User: How does an antibody grip a site where greasy isoleucine and phenylalanine side chains sit beside charged residues and exposed backbone? The target is a type II toxin-antitoxin RelE/ParE family toxin from Rothia.

Target sequence: MLIEYLNEELRLLAEDSSYKPKRFHPNLVRAYRKKLDIIITAPNEQSLRSFKSLRLEKLQGDRDGQYSIRLDSQFRLILRFKRVEPHKVAVLIEIVDYH

Starting antibody Fv: VH: QVQLVQSGAEVKKPGASVKVSCKASGYTFTDYPMHWVRQAPGQRLEWMGDIYPGEGLTGYNQKFKGRVTITRDTSASTAYMELSSLRSEDTAVYYCARMPFASLDSWGQGTLVTVSS VL: DIVMTQSPLSLPVTPGEPASISCRSRQSSDGVIVANIAAWYLQKPGQSPQLLIYKVSNRESGVPDRFSGSGSGTDFTLKISRVEAEDVGVYYCFQIQGYIGTFGGGTKLEIK

Model: It has to cover the nonpolar surface while finding partners for the polar groups it buries. Every structure here is computed, and every binding outcome is a prediction from the modelled interface, not a measurement.

Numbering runs sequentially along each chain. Initially, heavy-chain Tyr52 covers target Ile38 and Phe51, and the CDR-H3 backbone hydrogen-bonds to target Asp37. Light-chain Lys55 and Asn58 bond to the target's backbone around Glu15.

User: Does heavy-chain D31E/F101Y with light-chain V34I/N58S reduce affinity?

Model: No, predicted affinity seems steady, so the starting design remains the current lead. These conservative replacements preserve the heavy-chain contacts with target Arg33, Lys34 and Asp37, and the light-chain contact with target Leu2. Light-chain Ser58 gives up asparagine's bonds to the target backbone but bonds to target Ser17.

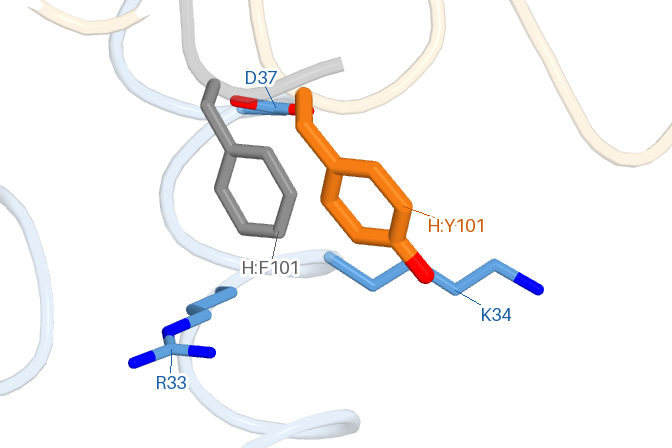
Heavy-chain F101Y, with the old side chain gray, the new one orange, and target Arg33, Lys34 and Asp37 blue. Dashes in these pictures mark polar contacts in a single prediction; the text follows the consensus of the predictions, so the two can differ.

User: Is light-chain N58Y tolerated without loss of affinity?

Model: Yes, with predicted affinity about unchanged. In CDR-L2, tyrosine trades bonds to the backbone of target Glu15 and Ser17 for bonds at Leu13 and Asp16, and also reaches target Arg33. The wider contact brings no clear advantage, so it is not kept.

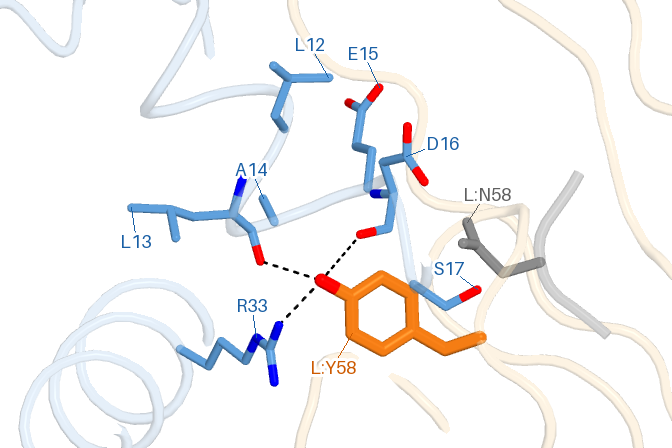
Light-chain N58Y with target Leu13, Glu15, Asp16, Ser17 and Arg33.

User: Predict the consequence of heavy-chain P33F for target engagement.

Model: Stronger engagement is predicted, and this variant becomes the current lead. The CDR-H1 proline only grazes target Thr41, whereas phenylalanine rests against Ile38, Thr41 and Phe51. The ring probably helps by shielding that largely nonpolar patch from water.

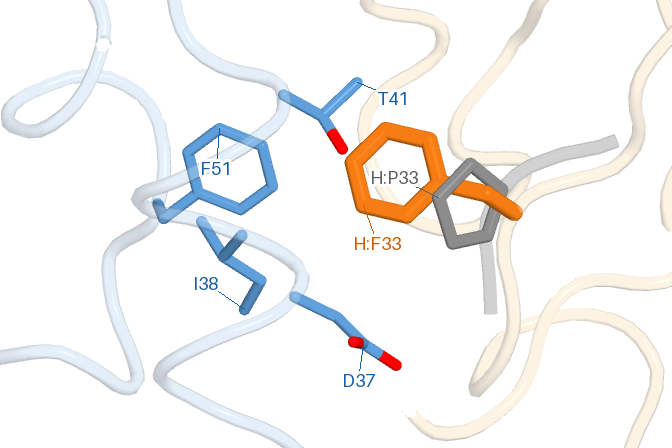
Heavy-chain P33F with target Ile38, Thr41 and Phe51.

User: Does heavy-chain F33W with light-chain D30E/N58T/I96V reduce affinity?

Model: Yes, predicted affinity decreases, and the current lead stands. Tryptophan hydrogen-bonds to target Thr41 but loses phenylalanine's contacts with Ile38 and Phe51. Light-chain Thr58 loses the bonds to the target backbone, Val96 shifts from target Ile40 to Thr41, and light-chain Glu30 finds no lasting partner. Uncovering the nonpolar patch may matter, but no replacement is isolated here.

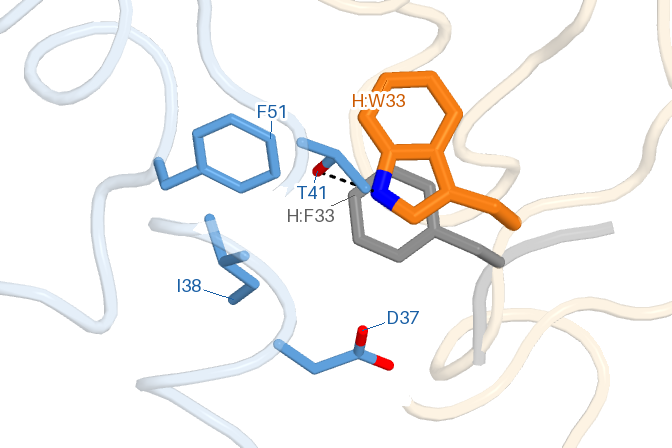
Heavy-chain F33W with target Ile38, Thr41 and Phe51.

User: Is light-chain K55N tolerated?

Model: No, modelled affinity is lower, so lysine stays. The hydrogen bond from this CDR-L2 position moves from the backbone of target Ala14 to that of Glu15, and light-chain Asn58 loses its bond to the backbone of target Ser17. Lysine's longer reach may keep the loop better placed.

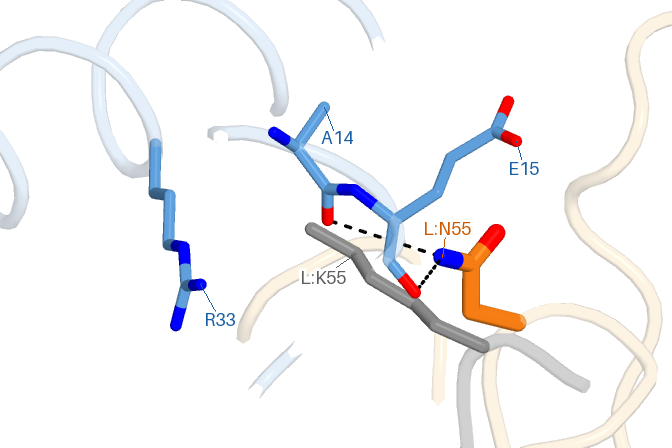
Light-chain K55N with target Ala14, Glu15 and Arg33.

User: What would heavy-chain D31W/Y52M with light-chain S28R/N36Y do to engagement?

Model: Much weaker engagement is expected, so none is kept. Heavy-chain Trp31 loses the salt bridge to target Lys34, and both heavy-chain Met52 and Phe33 lose touch with target Ile38. Light-chain Tyr36 only brushes target Glu15, which asparagine lay against, while light-chain position 28 remains without a stable contact. Poorer cover of Ile38 is one plausible cause among several.

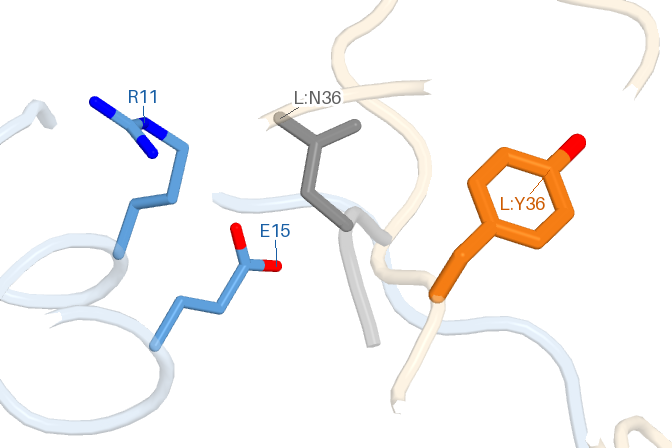
Light-chain N36Y with target Arg11 and Glu15.

User: Does heavy-chain L57W reduce affinity?

Model: No, computed affinity holds about level, and leucine stays. This CDR-H2 leucine touches target Ser50 and Phe51, while tryptophan touches only Phe51. Extra bulk apparently adds little here.

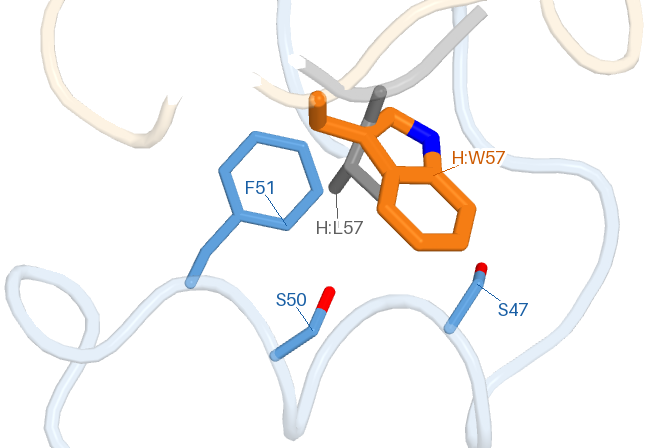
Heavy-chain L57W with target Ser47, Ser50 and Phe51.

User: Is light-chain G98E tolerated?

Model: Yes, and predicted affinity even improves, making this the current lead. The CDR-L3 glycine scarcely meets target Met1 and Ile40. Glutamate lies against target Leu2 and His87 and hydrogen-bonds to the histidine. It likely suits this spot by offering both a carbon stem for packing and a polar tip.

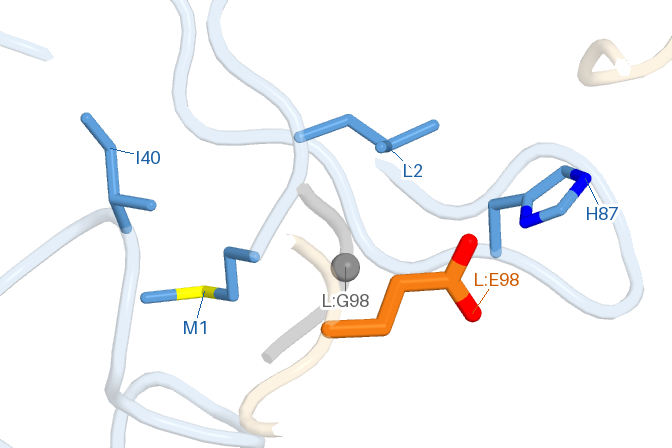
Light-chain G98E with target Met1, Leu2, Ile40 and His87.

User: Predict the consequence of heavy-chain A102E with light-chain A35G/N58G/Y99D.

Model: Far weaker engagement is predicted, and the variant is dropped. It cannot be placed reliably on the target, so its contacts are unknown. In the current lead, heavy-chain Ala102 bonds through its backbone to target Asp37, while light-chain Ala35, Asn58 and Tyr99 meet the target around Ile3, Ser17 and Pro43, respectively. A new carboxylate near Asp37 could be repelled, and glycines could loosen the loops, but both ideas are conjecture.

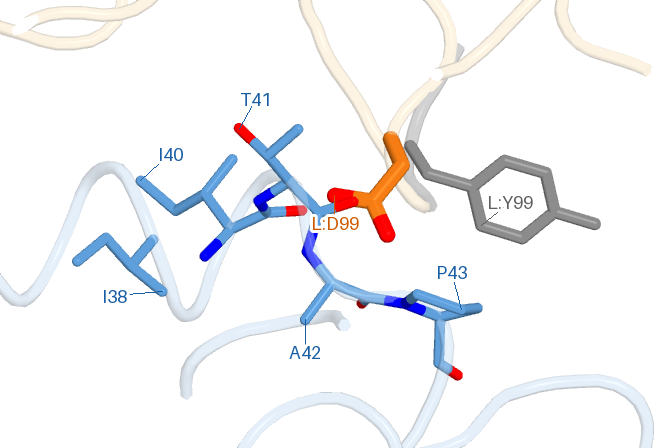
Light-chain Y99D, overlaid on the earlier design's pose, with target Thr41, Ala42 and Pro43.

User: Does heavy-chain P100E reduce affinity?

Model: No, predicted affinity increases, and this becomes the current lead. Proline and glutamate alike make only glancing contact with target Asp37, so the contacts do not explain the gain. Removing proline might let CDR-H3 settle differently. The result also cautions against assuming that any acid near Asp37 is harmful.

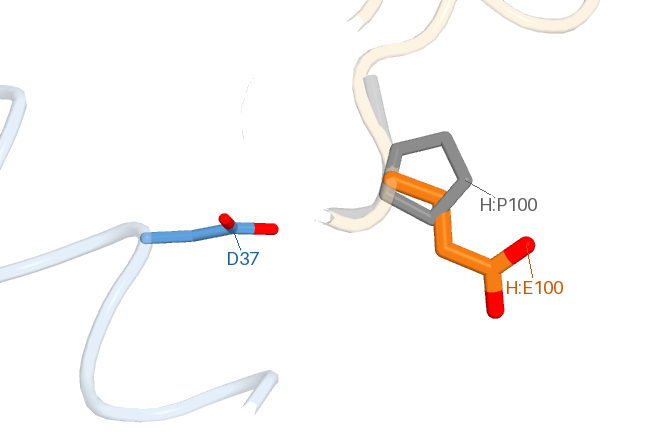
Heavy-chain P100E with target Asp37.

User: Is heavy-chain Y52L tolerated?

Model: No, modelled affinity falls sharply, so tyrosine stays. Leucine still meets target Ile38 and Phe51 from CDR-H2, but light-chain contacts with target Ile3 and Val89 disappear. A flat aromatic ring may seat the antibody in a way that a branched side chain cannot.

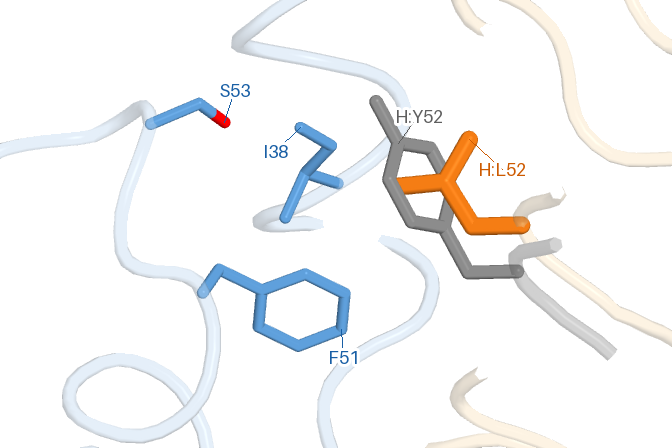
Heavy-chain Y52L with target Ile38, Phe51 and Ser53.

User: What would light-chain S29A do to engagement?

Model: Little change is expected, and serine stays. This CDR-L1 residue skims target Leu2 and His87 as serine, and Pro86 and His87 as alanine. Its hydroxyl seems to contribute little at this edge of the interface.

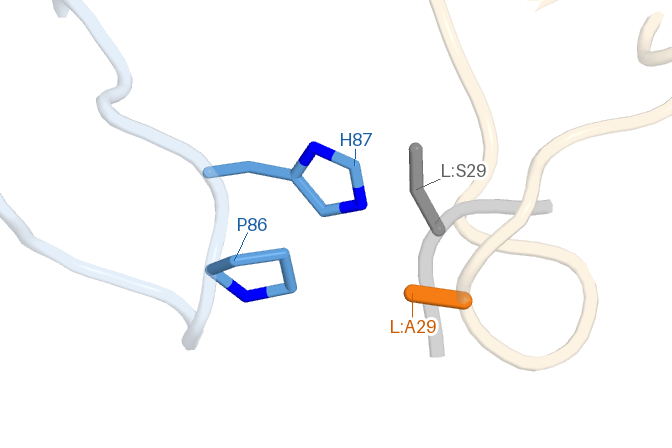
Light-chain S29A, with the old binder overlaid on the new pose, beside target Pro86 and His87.

User: Does heavy-chain D31L reduce affinity?

Model: No, predicted affinity seems steady, and the current lead is unchanged. Leucine removes the CDR-H1 salt bridge to target Lys34 and hardly touches that residue. The bridge may be worth little because water can satisfy those charges nearly as well.

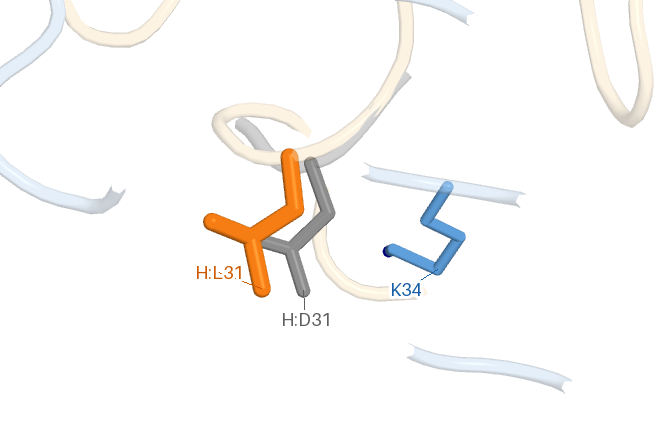
Heavy-chain D31L with target Lys34.

User: Is heavy-chain M99I tolerated?

Model: No, a large loss of affinity is predicted, so methionine stays. It rests against target Asp37 from CDR-H3, whereas isoleucine scarcely reaches it. Light-chain contacts also rearrange, with losses at target Ile3 and Glu15 and gains at Thr41, Pro43 and Phe51. The shorter, branched side chain may alter how the whole Fv sits.

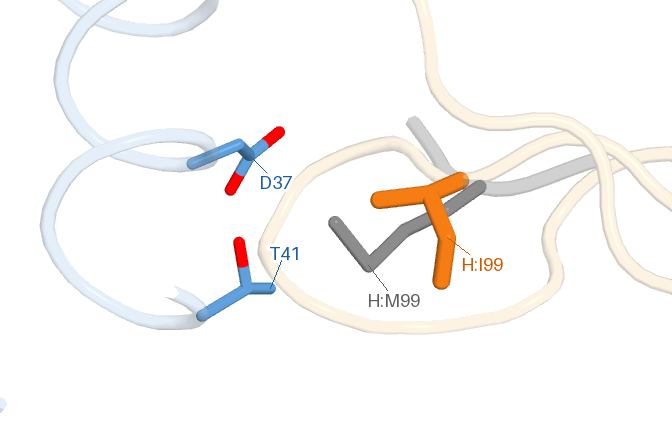
Heavy-chain M99I with target Asp37 and Thr41.

User: Predict the consequence of heavy-chain Y52F/L57I with light-chain A35S/Y99G.

Model: Stronger engagement is predicted, and this variant becomes the current lead. Heavy-chain Phe52 keeps a ring against target Ile38 and Phe51, and heavy-chain Ile57 still touches target Ser50 and Phe51. Light-chain Ser35 loses alanine's backbone bond to target Ile3 and its contact with Tyr5. Light-chain Gly99 exchanges tyrosine's packing against target Thr41 and Pro43 for a bond between its own backbone and that of Thr41. Glycine may let CDR-L3 approach more closely, but the gain belongs to the combination.

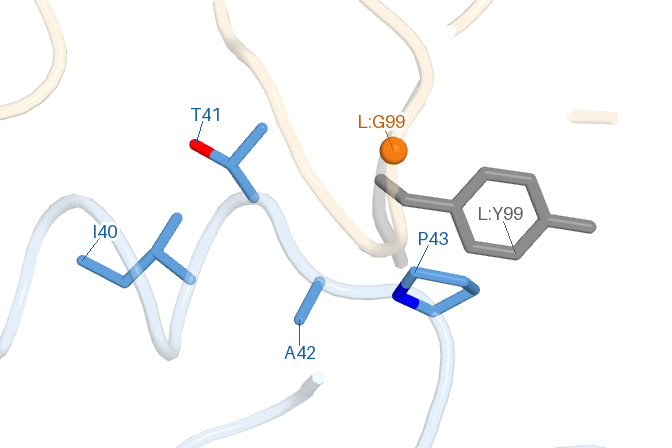
Light-chain Y99G with target Ile40, Thr41, Ala42 and Pro43.

User: Which design is best overall, and what does this target want from a binder?

Model: The current lead is best, with predicted binding far stronger than at the start. It carries heavy-chain P33F/Y52F/L57I/P100E and light-chain A35S/G98E/Y99G.

Final sequence: VH: QVQLVQSGAEVKKPGASVKVSCKASGYTFTDYFMHWVRQAPGQRLEWMGDIFPGEGITGYNQKFKGRVTITRDTSASTAYMELSSLRSEDTAVYYCARMEFASLDSWGQGTLVTVSS VL: DIVMTQSPLSLPVTPGEPASISCRSRQSSDGVIVSNIAAWYLQKPGQSPQLLIYKVSNRESGVPDRFSGSGSGTDFTLKISRVEAEDVGVYYCFQIQEGIGTFGGGTKLEIK

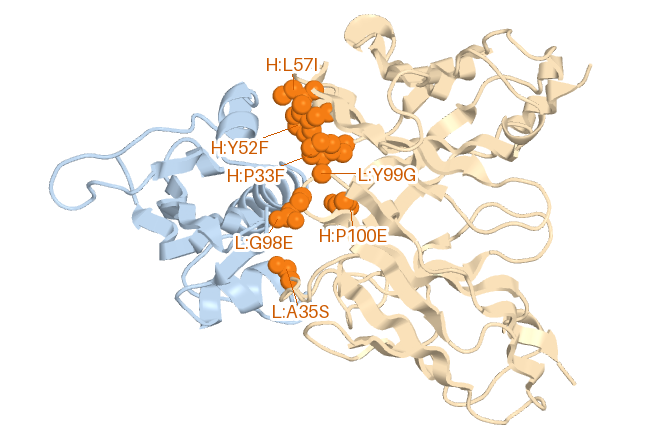
The final complex, with the target pale blue, the binder pale orange, and side chains that differ from the start as orange spheres.

The predictions favor aromatic cover of target Ile38 and Phe51, from phenylalanine at heavy-chain 33 and phenylalanine or tyrosine at 52, with a medium aliphatic residue at 57 alongside. Near target Asp37, they favor flexible methionine at heavy-chain 99 and glutamate over proline at 100, with the backbone bonds from 101 and 102 intact.

On the light-chain side, they favor Lys55 and Asn58 bonding to the target backbone, although tyrosine also serves at 58. Light-chain Glu98 supplies a partner for target His87, and glycine fits at light-chain 99 within the final combination.

The predictions argue against leucine at heavy-chain 52, isoleucine at heavy-chain 99 and asparagine at light-chain 55, and less certainly against tryptophan at heavy-chain 33. Neither extra bulk at heavy-chain 57 nor the salt bridge to target Lys34 is expected to add much affinity.